# Swaps in an antibody Fv against a fungal DRBM domain

The target was a DRBM domain-containing protein from Fistulina hepatica ATCC 64428: MNNQHIDGSVRLNNYLQAKNRLNALNYEQYMEGPRNAPTWTVRVKIDGVVLGSASGRQIHIARDLAANQALETLIQAWGY

The starting binder was an antibody Fv: VH: QVQLVESGGGVVKPGGSLRVSCVVSGFTFSSYSMHWVRQAPGKGLEWVSSISIDGSATNYAESVKGRFTISRDNAKNSLYLQMNSLRAEDTAVYYCARAELRSEYALILDPWGQGTLVTVSS VL: QAVVTQPPSVSGAPGQRVIISCTGSGSNIGGANIVHWYQQLPGTAPKLLIYGNNNRASGVPDRFSGSKSGTSASLAITGLQAEDEADYYCQSVGNGGIIVFGGGTKLTVL

Computed backbone of the complex, before any changes:
């Protein structure tokens, strides 16, 4: 199922804020590869559990993708 | 003591409808998402559907979308699966299972009910 | 829908070690993805055996262990006993939080 995933980090923040759970959110990020062409990996943690992960050349894109994955899992468990 | 008890299975003709239920006890039902998993005779497990704690988010396997509807009644500690337009390939034991999102690990199915058999036969 | 592959059957003699594999891709087994294992004794419902790749569920003997490496997960059973004869399923989490089961492995104790 393809959905609107472009602004995943904003959507995740809004969701968590509505659930009064924003304090549970943590991002981990790191880079690998050549300094002039790095690959960024972003992991999204909720209460210490990695619920989303993505990699890419642009850190903000990887963050939005990881956040959207985490959001989809949270909605399945916690609802809208 | 945690219990999940499925019921409502039976024999139905192709194109027919059937509703299976799962009644739970021993835990706070409204705090857990719930899943249906089925197993055709002699075959493996197939995930069917899930529902969030408040019922607002539902998901379905492609093989059942548009035909099956999951629902829950938290006041009655009950989970339901309405199955319409039944086909021979829907013949299976249907299990309900409780899903947890523990602090370290997501989507553990524990425990499972005993299952209820649905047979779709001419 | 993601595909996760298990051998259809595995056998071993009492007292021996067997390994049941669970193979997929980076999107279902690899990376940060988590694998759970279920045991299904003949005529019964599945029950949780291993969660979070390598943690035993309550009441599971220490001869059962799990591991994950790359795009593959493994269930190892040592000191094989007749009561271990069952079907074993791995489970991974797919995109969107969808649960994906492996095809199952029938363990026969010879």
């Amino acid at each position: 199922m393809n959905n609107q995933h472009i602004d995943g980090s904003v959507r995740l923040n809004n969701y968590l804020q509505a659930k009064n759970r924003l304090n549970a959110l943590n991002y981990e990020q790191y880079m690998e590869g050549p300094r002039n062409a790095p690959t960024w990996t972003v992991r999204v943690k909720i209460d210490g559990v990695v619920l989303g992960s993505a990699s890419g050349r642009q850190i903000h894109i990887a963050r939005d993708l990881a956040a959207n994955q985490a959001l989809e899992t949270l909605i399945q468990a916690w609802g809208y | 003591q945690v219990q999940l008890v499925e019921s409502g299975g039976g024999v139905v003709k192709p194109g027919g409808s059937l509703r299976v239920s799962c009644v739970v006890s021993g835990f706070t039902f409204s705090s857990y998402s719930m899943h249906w998993v089925r197993q055709a005779p002699g075959k493996g497990l197939e995930w069917v559907s899930s529902i969030s704690i408040d019922g607002s988010a539902t998901n379905y396997a492609e093989s059942v979308k548009g035909r099956f509807t999951i629902s829950r009644d938290n006041a009655k500690n009950s989970l339901y699966l309405q199955m319409n337009s039944l086909r021979a390939e829907d013949t299976a034991v249907y299990y309900c299972a409780r899903a947890e999102l523990r602090s370290e690990y997501a989507l553990i199915l524990d425990p499972w009910g005993q299952g209820t058999l649905v047979t779709v036969s001419s | 829908q993601a595909v996760v592959t298990q051998p259809p059957s595995v056998s071993g003699a009492p007292g021996q070690r067997v390994i049941i594999s669970c193979t997929g891709s980076g999107s279902n087994i690899g990376g940060a993805n988590i694998v759970h294992w279920y045991q299904q004794l003949p005529g019964t419902a599945p029950k949780l055996l291993i969660y979070g790749n390598n943690n035993r569920a309550s009441g599971v003997p220490d001869r059962f262990s799990g591991s994950k490496s790359g795009t593959s997960a493994s269930l190892a059973i040592t000191g094989l006993q007749a009561e271990d004869e069952a079907d074993y399923y791995c489970q991974s989490v797919g995109n969107g939080g969808i649960i994906v089961f492996g095809g199952g492995t029938k363990l026969t104790v010879l």

All structures and binding effects here were predicted, and none was measured. Binder residues are marked HC (heavy chain) or LC (light chain) and numbered sequentially along each chain. Unmarked residues belong to the target.

The starting site centered on the target's C-terminal helix and tail. HC S33 rested against A77, HC S52, HC I53 and HC L101 against W78, and HC A57 against I75 and Y80. Hydrogen bonds joined HC I53 and HC S56 to the backbones of A77 and Y80, respectively, HC S50 and LC G97 to Q76, and LC G96 to E72. Each variant was built on the baseline, meaning the best design so far.

## HC Y105R

HC Y105, in CDR-H3, only grazed V49. The swap to arginine was expected to strengthen the complex, and it became the baseline. The arginine found no steady partner, and HC S50 and LC G97 lost their hydrogen bonds to Q76, so the contacts did not explain the gain.

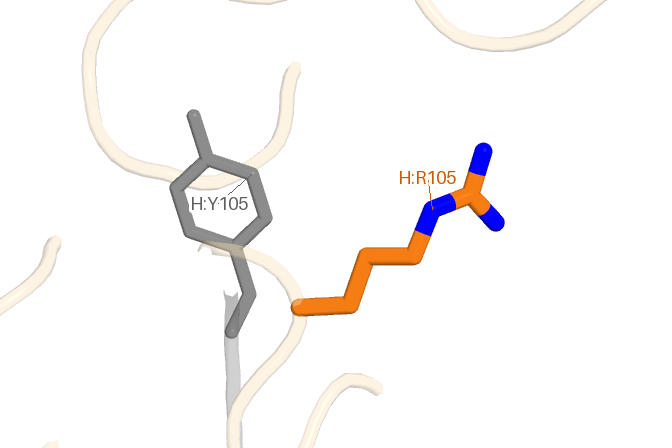
HC Y105R is shown with the old side chain gray and the new one orange, with no target residue (otherwise blue) near enough to draw. Throughout, dashed lines are the polar contacts of just the one model drawn; some don't hold up in repeat predictions, and the text doesn't count them.

## HC S33D + HC L101P

HC S33 in CDR-H1 lay against A77, and HC L101 in CDR-H3 against L51, A77 and W78. The binder bearing both swaps was predicted to stick far worse than the baseline and was dropped. It could not be placed reliably on the target. Burying a charge or constraining the loop with proline could have been responsible, but neither swap was tried alone.

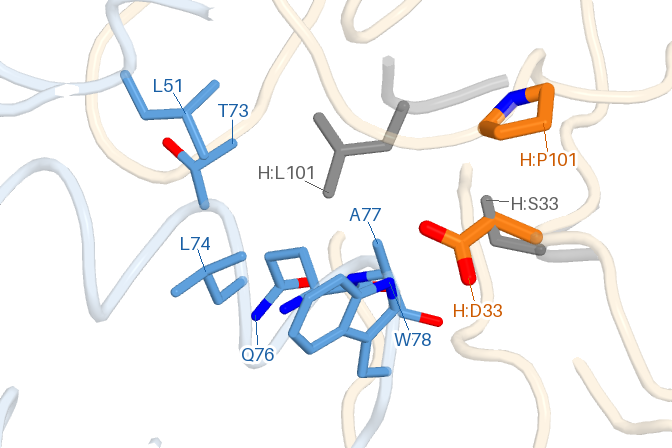
HC S33D + HC L101P is laid onto the earlier pose, near L51, A77 and W78.

## HC L101F + HC L107F + LC A32E

HC L101 met L51, A77 and W78, HC L107 brushed T73, and LC A32 in CDR-L1 leaned on R43. Introduced into the baseline, the three swaps produced a predicted gain in binding and were kept.

HC F101 now lay against L51, T73 and A77, and HC F107 against Q76 and A77. LC E32 formed a salt bridge with R43 and touched S53. Both the broader aromatic surfaces and the charge pairing plausibly helped, though their shares could not be separated.

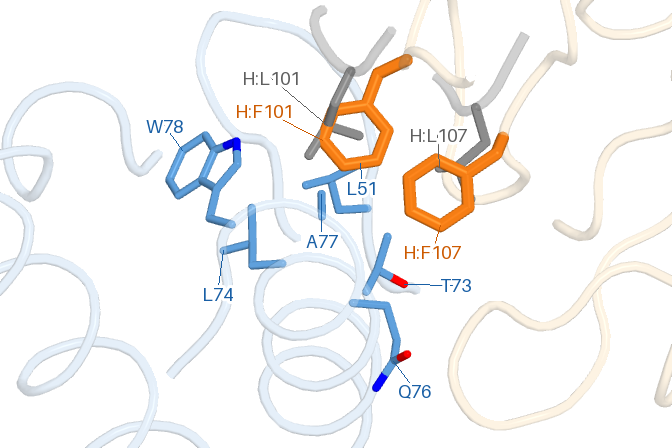
HC L101F + HC L107F is shown with L51, T73, Q76, A77 and W78.

## HC S52T

HC S52, in CDR-H2, lightly touched the stretch from I75 to G79. Threonine was expected to weaken the complex greatly, so serine stayed. No dependable bound structure emerged. Threonine adds only a methyl group, which suggested little room for branching where this loop met the helix end.

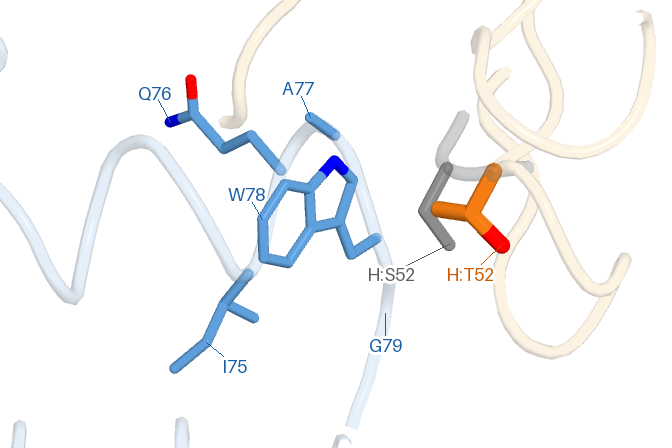
HC S52T is shown beside target residues I75 through G79.

## HC F101V + HC R105K + LC G96N

In the baseline, HC F101 contacted L51, T73 and A77, while HC R105 now touched L51 and shared a backbone hydrogen bond with V50. LC G96, in CDR-L3, skimmed E72 and Q76. The binder bearing these swaps was modelled as sticking worse and was set aside.

HC V101 reached A77 and W78, HC K105 had no lasting contact, and LC N96 remained peripheral. HC F107 came off Q76 and A77, and LC E32 traded S53 for V50. Reduced aromatic packing was a plausible cause, though no swap was isolated.

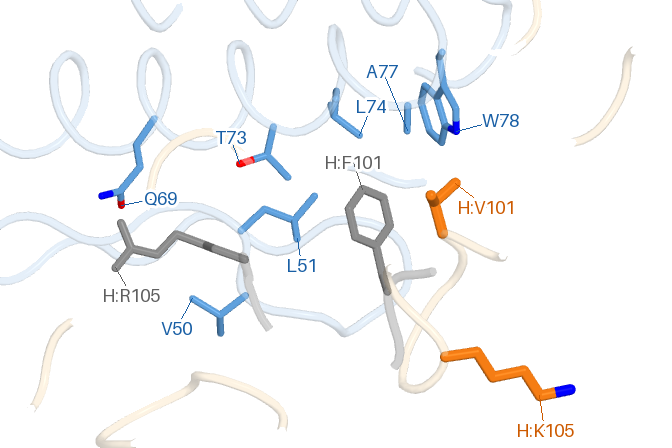
HC F101V + HC R105K is shown with V50, L51, T73, A77 and W78.

## HC I51R

HC I51, in CDR-H2, made only glancing contact with Q76. Placed in the baseline, arginine produced a large computed loss in binding and was rejected. The binding mode became uncertain. This position usually faces into the antibody domain, so a charge there may have disturbed the loop's support.

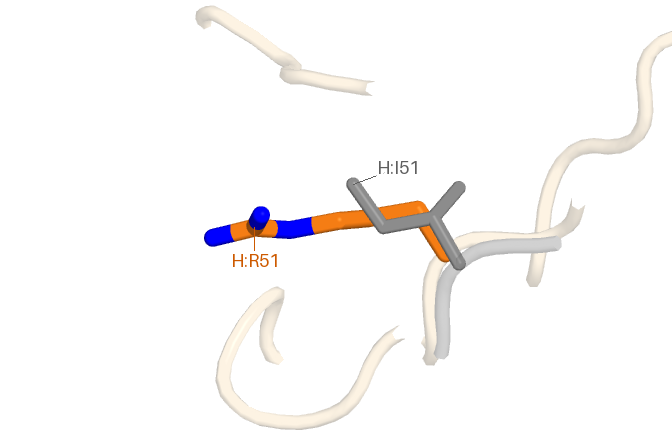
HC I51R is shown with no target residue close enough to draw.

## HC S56I

HC S56, also in CDR-H2, hydrogen-bonded to the backbone of Y80. Isoleucine was expected to weaken the complex severely, and the baseline stood. There was no trustworthy pose to inspect, but a bulky side chain without a hydroxyl probably sacrificed that bond and crowded the target's tail.

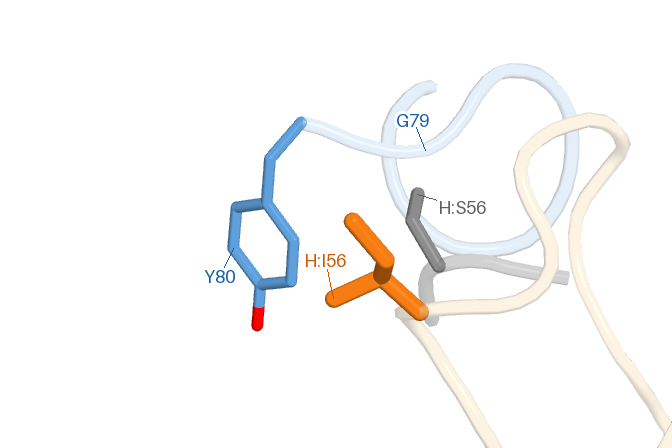
HC S56I is shown beside G79 and Y80.

## HC R105I

HC R105 touched L51 and paired its backbone with that of V50. The binder bearing isoleucine was predicted to stick about as well as the baseline, which was retained. HC I105 merely grazed V49, HC F101 left T73, and the LC G97 backbone gained a hydrogen bond to T73. Either the arginine's contacts mattered little or the new bond offset their loss.

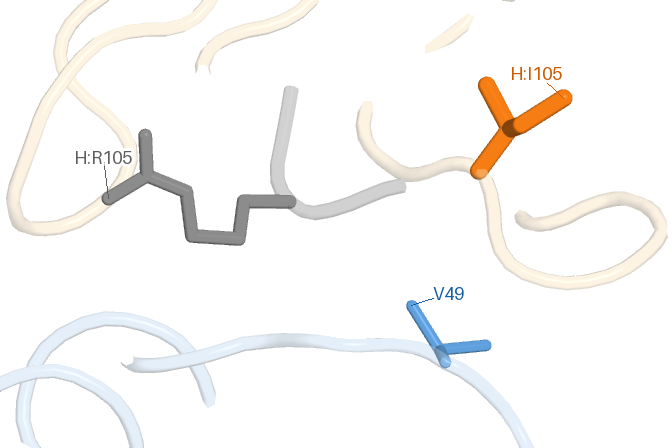
HC R105I is shown near V49, with the old binder laid onto the new pose.

## HC E104G

HC E104 sat loosely beside the target strand at V49, V50 and L51. Introduced into the baseline, glycine produced a predicted gain in binding and was carried forward. It kept the same faint contacts, while HC F101 exchanged T73 for W78. Removing a carboxylate from beside nonpolar residues may have helped, as may the extra backbone freedom.

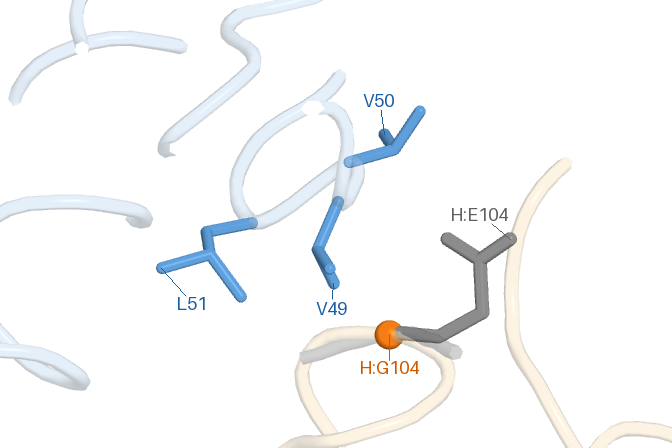
HC E104G is shown with V49, V50 and L51.

## HC R102G

HC R102, in CDR-H3, only brushed V49. Glycine was expected to leave the strength of the complex essentially unchanged and was not adopted. It brushed V49 too, suggesting that the long, charged side chain had contributed little.

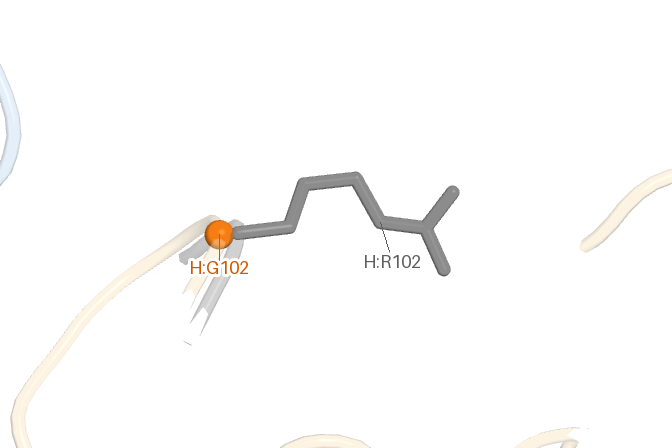
HC R102G is shown without target residues, none being near enough.

## HC I51Q

HC I51 still had just a marginal contact with Q76. The binder bearing glutamine was predicted to stick worse than the baseline, so isoleucine remained. The marginal contact persisted and LC E32 picked up V50, neither of which explained the loss. Together with the arginine result, this suggested that CDR-H2 needed hydrophobic support here.

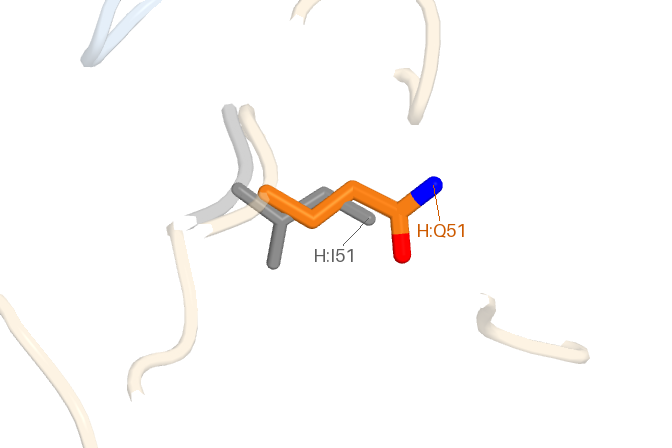
HC I51Q is shown with no target residue in drawing range.

## LC G97S

LC G97, in CDR-L3, lightly touched Q76. Put into the baseline, serine produced a modelled loss in binding and was discarded. It skimmed E72, T73 and Q76, while neighboring LC G96 lost a backbone hydrogen bond to Q76. Glycine may have allowed a turn geometry that serine made less favorable.

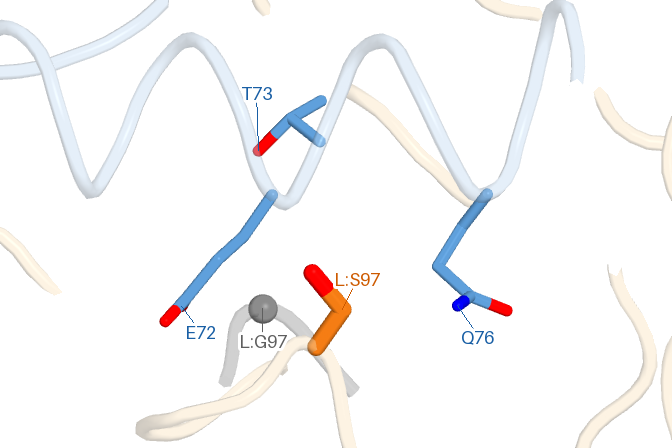
LC G97S is shown with E72, T73 and Q76.

## HC I53K + LC I34P

HC I53 shared a backbone hydrogen bond with A77 and rested on W78, whereas LC I34 had no stable partner. The pair of swaps was expected to leave binding about unchanged, and the baseline stood. HC K53 kept both interactions, LC P34 stayed unengaged, and LC E32 gained V50. The backbone bond presumably did not need isoleucine, and lysine's methylenes could cover the tryptophan instead.

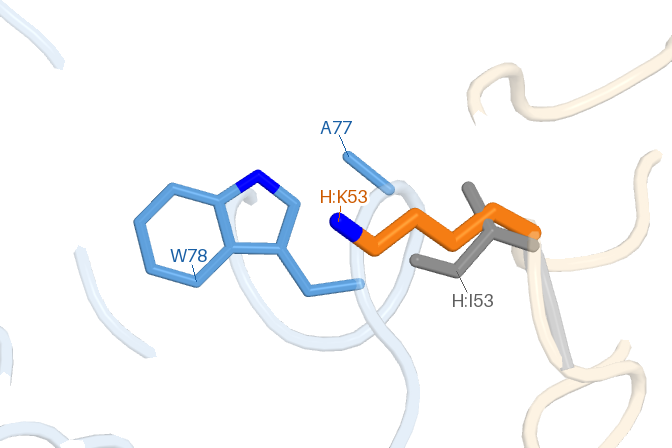
HC I53K is shown against A77 and W78.

## HC S103P + HC A106G

Within CDR-H3, HC S103 grazed V49 and HC A106 made no consistent contact. Introduced together, the swaps produced a predicted gain in binding and became the baseline.

HC P103 settled against D47, and HC G106 brushed V49. HC F101 left A77 and W78 for I46 and D47, HC A57 gained Q76, and HC S52 lost W78. Stiffening one position while freeing another may have redirected CDR-H3 toward the target's D47 loop, but neither swap could be credited alone.

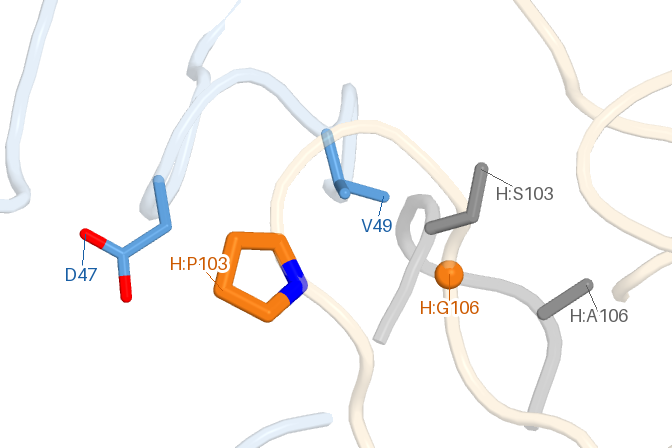
HC S103P + HC A106G is shown near D47 and V49, with the old binder laid onto the new pose.

## HC S56I + HC F101Q + LC E32Y

HC S56 hydrogen-bonded to the Y80 backbone, and HC F101 covered I46, D47 and V49. LC E32 touched V50 and formed a salt bridge with K45, close to the like-charged E28. The binder bearing all three swaps was predicted to stick far worse and was dropped.

It had no reliable bound arrangement. HC S56I had been very damaging alone in an earlier baseline and may have sufficed, although losing the phenyl ring and the salt bridge could have added to the cost.

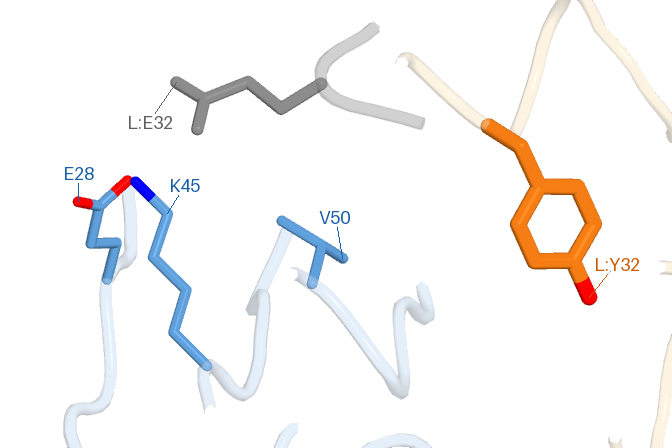
LC E32Y is laid onto the earlier pose, beside E28, K45 and V50.

## What this target wants from a binder

The best design carried HC L101F + HC S103P + HC E104G + HC Y105R + HC A106G + HC L107F + LC A32E. It was predicted to bind far better than the start, with a confidently modelled interface.

Its sequence was: VH: QVQLVESGGGVVKPGGSLRVSCVVSGFTFSSYSMHWVRQAPGKGLEWVSSISIDGSATNYAESVKGRFTISRDNAKNSLYLQMNSLRAEDTAVYYCARAEFRPGRGFILDPWGQGTLVTVSS VL: QAVVTQPPSVSGAPGQRVIISCTGSGSNIGGENIVHWYQQLPGTAPKLLIYGNNNRASGVPDRFSGSKSGTSASLAITGLQAEDEADYYCQSVGNGGIIVFGGGTKLTVL

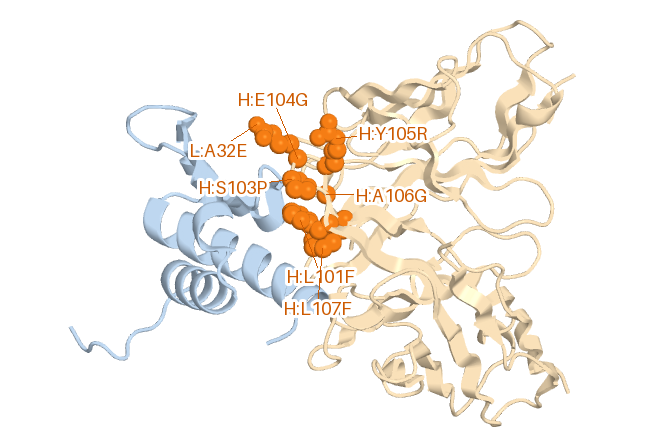
The final complex is shown with the target pale blue, the binder pale orange and the side chains that differ from the start as orange spheres.

At the helix end and tail, the predictions favored the original CDR-H2: a small serine at HC 52 against A77, a hydroxyl at HC 56 for the Y80 backbone, and a hydrophobic isoleucine at HC 51, probably as support. HC 53 bonded to A77 and covered W78 as either isoleucine or lysine, while HC A57 met I75, Q76 and Y80.

Across the helix and neighboring strand, they favored aromatic packing, with HC F101 on I46, D47 and V49, and HC F107 on L51 and A77. They also favored an acidic LC E32, finally paired with K45 despite nearby E28. These three arrived together, so their individual worth remained uncertain. The preferred CDR-H3 mixed proline and glycine, with HC P103 against D47 and HC G104 bonded to its backbone. HC 102 and HC 105 did not appear to need a positive charge.

The predictions argued against branched side chains at HC 52 and HC 56, polar ones at HC 51, and serine in place of LC G97, whose backbone ended up bonded to T73. Proline, valine and glutamine at HC 101 were also disfavored, though only ever tested alongside other swaps.